# Substitutions in a nanobody directed at a staphylococcal DUF6932 protein

The surface that this nanobody (VHH) covers on its target, a DUF6932 family protein from Staphylococcus, is formed mainly by helices and their adjoining loops. It mixes aromatic and aliphatic side chains with polar residues and exposed backbone.

Target sequence: MIFDDYGNLKGDIIDSNIIELKSMLVDNVPNTIHRNKLYSKFLNMFDDEIIKGFTESVTKIYIDGSFCTSKEYPGDIDILALIDLRKDKGFQLAGDKNLKDQLRCYIKEKYNVDFLCTPDSGTLDKNIEQYSDIYLNLKRHEIGWIEFFSTDRNDNKKALVRLHMYEEV

Starting nanobody sequence: QVQLQESGGGLVQPGGSLRLSCAASGFTFSSYFMSWVRQAPGEGREWVSSIWIELGLTYYADSVKGRFTIARDNVKNTLYLLMDSLKSDDTAVYYCARPDLLPEGTSWGQGTQVTVSS

Modelled complex:
Amino acid sequence: MIFDDYGNLKGDIIDSNIIELKSMLVDNVPNTIHRNKLYSKFLNMFDDEIIKGFTESVTKIYIDGSFCTSKEYPGDIDILALIDLRKDKGFQLAGDKNLKDQLRCYIKEKYNVDFLCTPDSGTLDKNIEQYSDIYLNLKRHEIGWIEFFSTDRNDNKKALVRLHMYEEV
Amino acid sequence: QVQLQESGGGLVQPGGSLRLSCAASGFTFSSYFMSWVRQAPGEGREWVSSIWIELGLTYYADSVKGRFTIARDNVKNTLYLLMDSLKSDDTAVYYCARPDLLPEGTSWGQGTQVTVSS
Repeated sequence: MIFDDYGNLKGDIIDSNIIELKSMLVDNVPNTIHRNKLYSKFLNMFDDEIIKGFTESVTKIYIDGSFCTSKEYPGDIDILALIDLRKDKGFQLAGDKNLKDQLRCYIKEKYNVDFLCTPDSGTLDKNIEQYSDIYLNLKRHEIGWIEFFSTDRNDNKKALVRLHMYEEV
Repeated sequence: QVQLQESGGGLVQPGGSLRLSCAASGFTFSSYFMSWVRQAPGEGREWVSSIWIELGLTYYADSVKGRFTIARDNVKNTLYLLMDSLKSDDTAVYYCARPDLLPEGTSWGQGTQVTVSS
């Protein structure tokens, strides 16, 4: 059983690719048909040309929420996307609260994914002295989000799925 | 209501300097990413510089790097472009812009003309 007594994924951070994700949270859990619909919409998000520059700026994806539990009918897929500050669209997204809100609403409506994002602190050049305090601030935010997602509403520990979408050569 | 008003353009000789201003209202200025974009007659728009206003992080087109400086004043809700070592190729209408998810939703000012005489 990959779920604990609370219905949460066992472990800490579970590294996965798209094939392993499907096997673990779609094919081998209750209500595979419903979960496959969510999974397919999630994948289609990455092919949307309107938002392509933003989704291509994602370095890491953490998946959480009821999709990562034994819940029979999860409502959506909740993600935390880390954003590459070295890319034009990533830098724009990270620095614009209105744009983040617009993107989140667009993705939720079209793909039933709750797209939260935060800067990937590792993509800021911390060796530039004027950026060192900014780097620490961004790093605290990144860690804070990951810790927030590592517990359920009753403060029980749950694993996060870290998704690797792209092959690294 | 979002309002952006550019000023500070004018006629300048090559090698000269200008400071452009963009007065912003109708939104929480510090929460936004904003840009300077320019357009020469008969040409498309060219991105010049951008700033993450809250943190002061800046980004420049290669054509202006080292010559132009983007800045902001969070008290006055004003975006600046300090232009040094001006060239004839810098002649354009300069706009400040606040982006949107869809390109047609971008907020633009009315523009300010910069003319560098050869």

All structures here are models, and the changes in binding estimated from them have not been tested by experiment. Residues are numbered sequentially along each chain, without an antibody numbering scheme. Each trial alters the nanobody and is compared with the parent sequence, the best design up to that point.

## Trial 1: F33D

F33, in CDR1, rests against target F91, Q92 and D96 and shares a backbone hydrogen bond with G95. With aspartate in its place, predicted binding is far weaker. The variant has no reliable pose, but burying a negative charge near target F91 and D96 is plausibly costly.

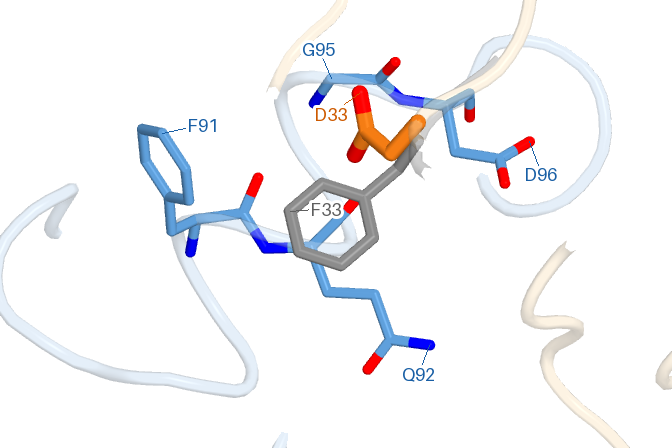
F33D overlaid on the parent pose, with the old side chain gray, the new one orange, and target F91, Q92, G95 and D96 blue. Here and below, any dashes link polar atoms that lie close in one sampled model; some don't hold up in repeat predictions, and the text doesn't count them.

## Trial 2: L57S and G105D

L57 in CDR2 lies against target F91, L124, Y131 and I134, whereas G105 in CDR3 has no consistent contact. The double variant is far inferior by the score and cannot be placed with confidence. Serine probably suits the hydrophobic patch poorly, although the aspartate may also contribute.

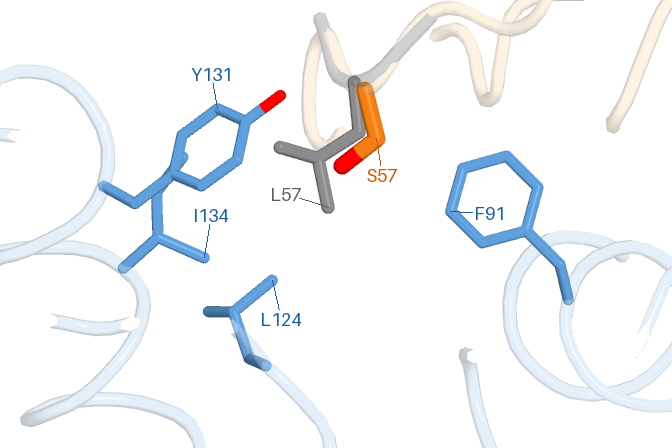
L57S overlaid on the parent pose, beside target F91, L124, Y131 and I134.

## Trial 3: Y59F

Y59 in CDR2 contacts target F91 and hydrogen-bonds to the backbone of R86. Removing its hydroxyl leaves predicted binding about the same. Phenylalanine loses the bond but lies against target D88 and F91, suggesting that ring packing is sufficient here. The parent sequence is retained.

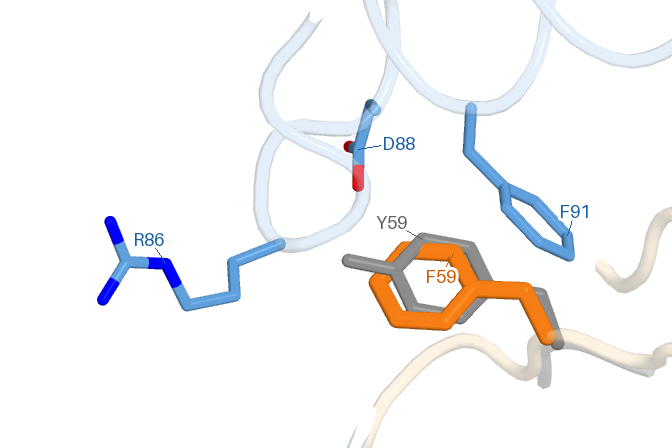
Y59F beside target R86, D88 and F91.

## Trial 4: F33H and L57T

F33 and L57 both contact target F91, the former alongside Q92 and D96, the latter alongside L124, Y131 and I134. The variant carrying histidine and threonine underperforms in silico. No dependable pose emerges; added polarity around the target's aromatic ring may be responsible, but the two effects cannot be separated.

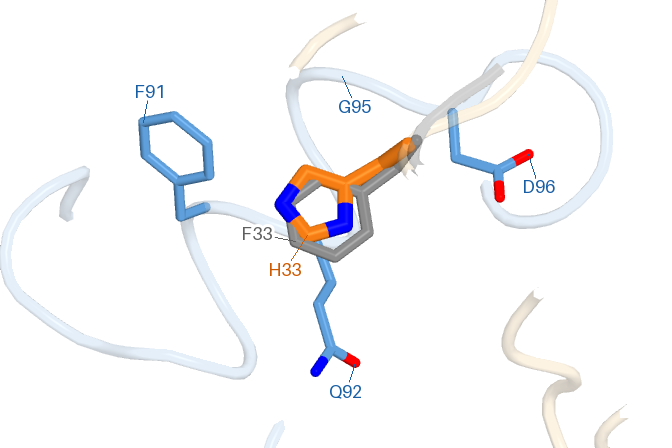
F33H beside target F91, Q92, G95 and D96.

## Trial 5: D100L

D100 in CDR3 hydrogen-bonds to target Q102. The leucine variant is comparable by the score and is not adopted. Leucine only grazes target N98, L99 and Q102, while binder F33 gains a backbone hydrogen bond to D96 and binder L101 loses contact with L99. The aspartate's bond thus appears dispensable.

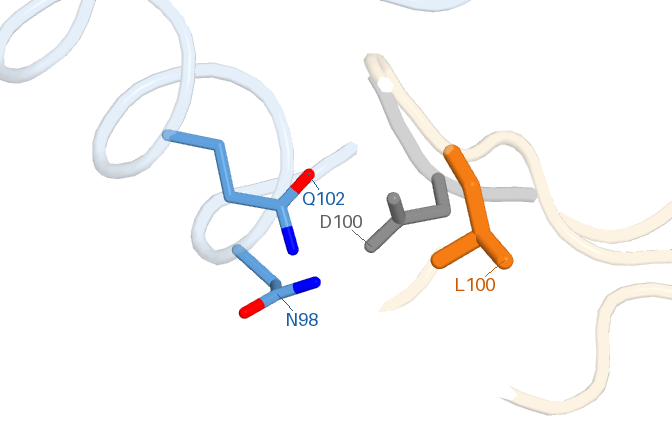
D100L beside target N98 and Q102.

## Trial 6: L101S

L101 in CDR3 sits among target F54, L99, Q102, L103 and Y106, with a backbone hydrogen bond to Q102. On substitution with serine, the modelled interaction gets much weaker. The pose is uncertain, but a small polar side chain presumably cannot fill this largely hydrophobic pocket.

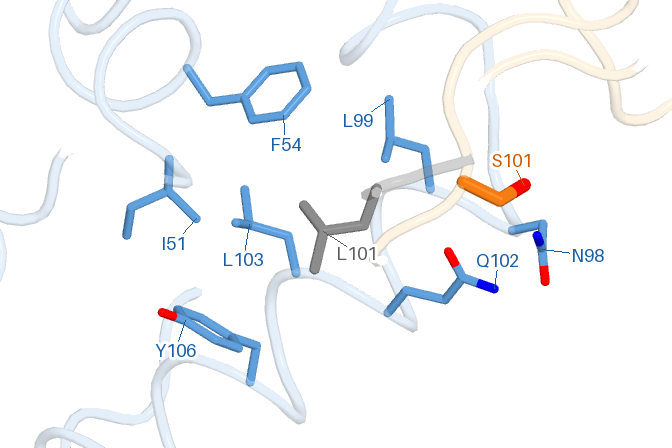
L101S among target I51, F54, N98, L99, Q102, L103 and Y106.

## Trial 7: D100S and L102F

On either side of binder L101, D100 bonds to target Q102 and L102 brushes target I50. Together, the substitutions outperform the parent sequence in silico, and both are carried forward. Serine keeps the hydrogen bond and phenylalanine settles against target I50 and Y106, although binder Y32 and L57 lose contact with target D96 and Y131, respectively. Broader hydrophobic packing is a likely explanation, but neither substitution is tested alone.

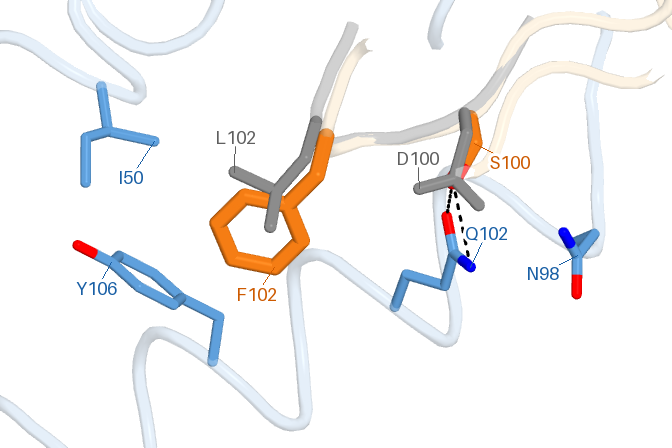
D100S and L102F beside target I50, N98, Q102 and Y106.

## Trial 8: S31D

The backbone of S31 in CDR1 hydrogen-bonds to that of target K97. Predicted binding is stronger with aspartate, which joins the parent sequence. D31 preserves the bond and also rests against the lysine, whose positive charge probably attracts the carboxylate.

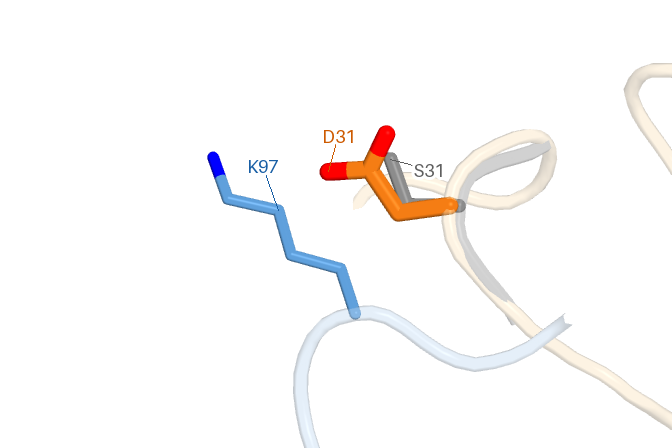
S31D beside target K97.

## Trial 9: L55G

L55 in CDR2 makes only glancing contact with target I134, N137 and L138. With glycine, the modelled interface deteriorates sharply. G55 has no consistent contact, binder D31 loses its packing against target K97, and binder F33 loses its bond to G95, although binder W52 gains one to the F91 backbone. Leucine's own contacts do not explain so large an effect; glycine may loosen the loop.

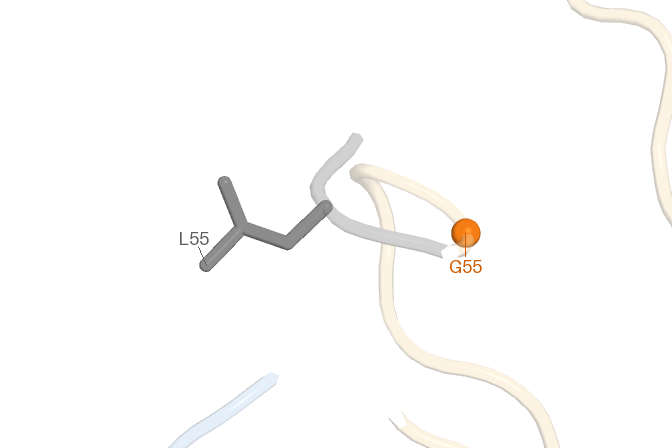
L55G with the parent overlaid on the variant's pose and no target residue near enough to be drawn.

## Trial 10: S100N

Binder S100 hydrogen-bonds to target Q102. Asparagine makes little difference by the score, so serine stays. N100 merely skims target L99 and Q102, while binder F33 gains a backbone bond to D96, again suggesting that the bond at position 100 is not essential.

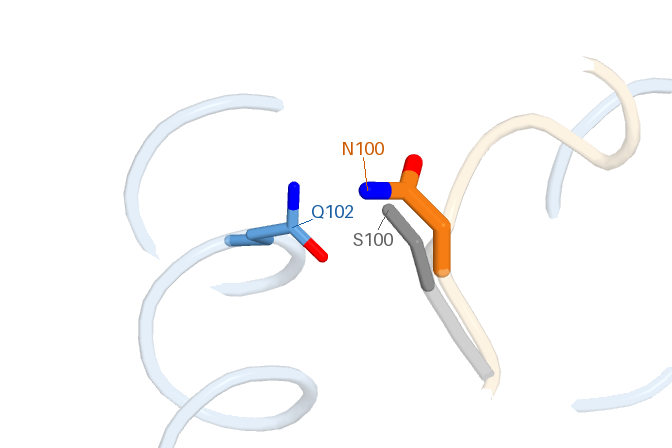
S100N beside target Q102.

## Trial 11: F33A

Binder F33 still contacts target F91, Q92 and D96 and bonds to the G95 backbone. The modelled interaction gets stronger with alanine, and the substitution is kept. A33 touches target Q92 and forms a backbone hydrogen bond to D96. Binder Y32 regains target D96, while binder S50 meets target F91 and W52 bonds to its backbone; binder P99 and L101 lose packing against target Q92 and L99, respectively. A small nonpolar residue may let its neighbours settle closer without the charge that aspartate brings.

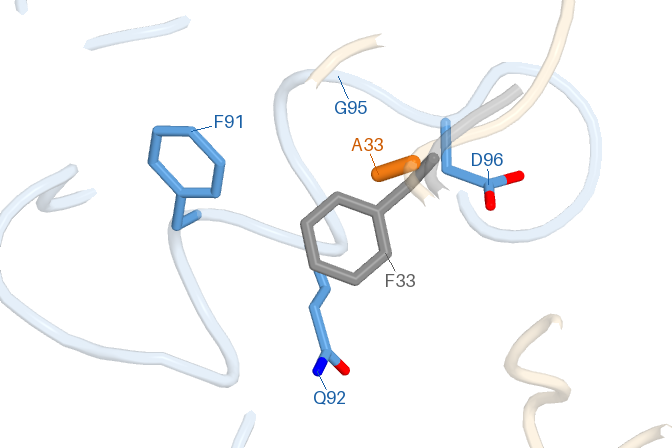
F33A beside target F91, Q92, G95 and D96.

## Trial 12: S100R

Arginine replaces binder S100, the hydrogen-bond partner of target Q102. The variant is inferior by the score. R100 scarcely reaches target N98, L99 and Q102. Binder A33 and P99 gain packing, but W52 loses its contact with target L85 and its bond to F91. A long, positive side chain may shift the nanobody's seating.

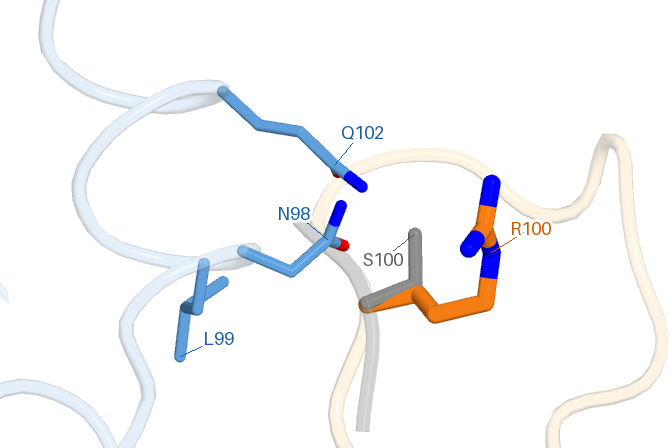
S100R beside target N98, L99 and Q102.

## Trial 13: P99L

P99 in CDR3 lightly touches target Q92 and D96. Predicted binding is essentially unchanged with leucine, and proline remains. The leucine lies against target Q92, to which binder S50 gains a hydrogen bond; these additions may be offset by the loss of proline's rigidity.

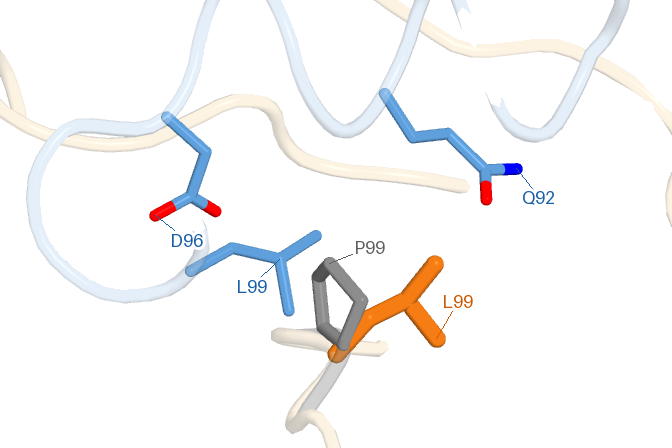
Binder P99L beside target Q92, D96 and L99.

## Trial 14: L101M and F102Y

Binder L101 contacts target F54, Q102, L103 and Y106, and binder F102 covers I50 and Y106. With both replaced, predicted binding is weaker. Methionine additionally reaches target I51 and L99 but lacks the backbone bond to Q102, and tyrosine retains only I50. Binder A33 switches its bond from target D96 to G95, and W52 loses its L85 contact and F91 bond. Methionine's flexibility or tyrosine's hydroxyl could be responsible.

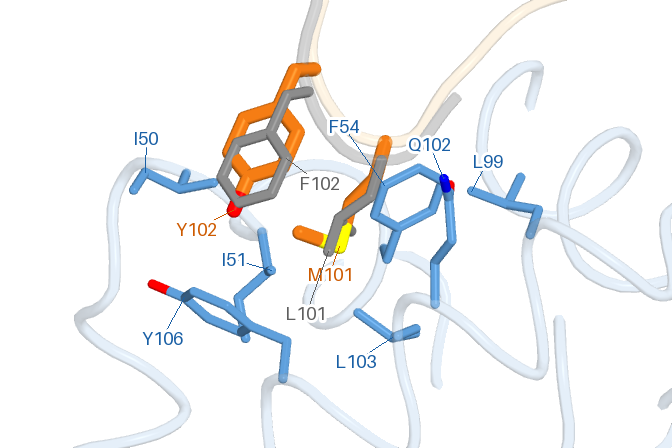
L101M and F102Y among target I50, I51, F54, L99, Q102, L103 and Y106.

## Trial 15: Y32H

Y32 in CDR1 lies against target D96 and N98. The histidine variant performs on a par with the parent sequence in silico and is not retained. It keeps both contacts and adds a hydrogen bond to D96, while binder A33 gains packing and a backbone bond with target G95. The new bonds may do little more than replace those made with water.

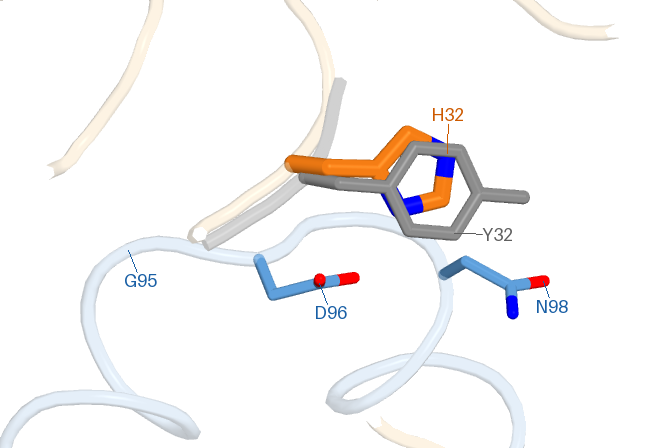
Y32H beside target G95, D96 and N98.

## Trial 16: D31T and T58L

Binder D31 rests against target K97 and bonds to its backbone, while T58 in CDR2 hydrogen-bonds to target Y131. The modelled interface deteriorates when both are substituted. T31 keeps only the backbone bond, and L58 bonds to Y131 through its own backbone. Binder A33 and P99 gain contacts, but W52 again loses its L85 contact and F91 bond on the target. Removing the charge near K97 may matter, though T58L could also contribute.

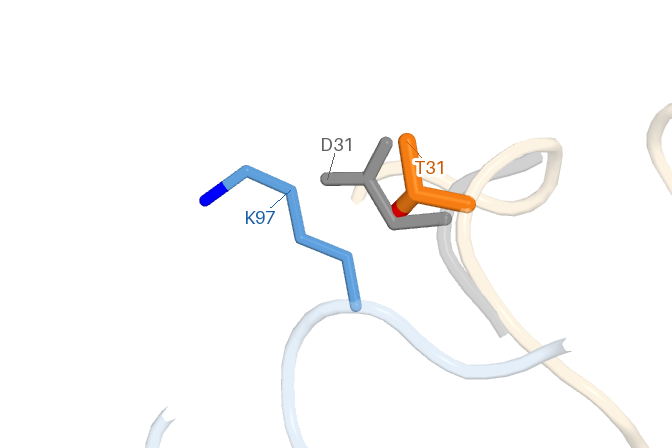
D31T beside target K97.

## The resulting design and the target's preferences

The best design is that of trial 11, which carries S31D, F33A, D100S and L102F. It is far superior to the starting nanobody by the score, and its interface is predicted with confidence.

Final sequence: QVQLQESGGGLVQPGGSLRLSCAASGFTFSDYAMSWVRQAPGEGREWVSSIWIELGLTYYADSVKGRFTIARDNVKNTLYLLMDSLKSDDTAVYYCARPSLFPEGTSWGQGTQVTVSS

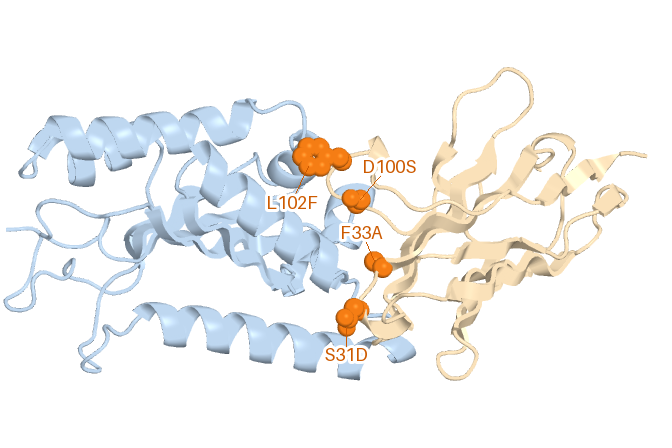
The final complex, with the target pale blue, the nanobody pale orange and the side chains that differ from the start as orange spheres.

The predictions favor hydrophobic coverage of two target regions. Binder W52, L57 and an aromatic residue at 59 surround target F91. In CDR3, leucine at 101 fills the pocket lined by target F54, L103 and Y106, flanked by the jointly favored serine at 100 and phenylalanine at 102. In CDR1, the models prefer a small nonpolar residue at 33 and aspartate at 31, beside target K97.

Binder positions 32, 99 and 100 tolerate some variation, and extra hydrogen bonds alone do not ensure stronger predicted binding. The predictions disfavor aspartate at 33, glycine at 55, arginine at 100 and serine at 101. Polar residues at 57 also appear unsuitable, although that evidence comes only from paired substitutions.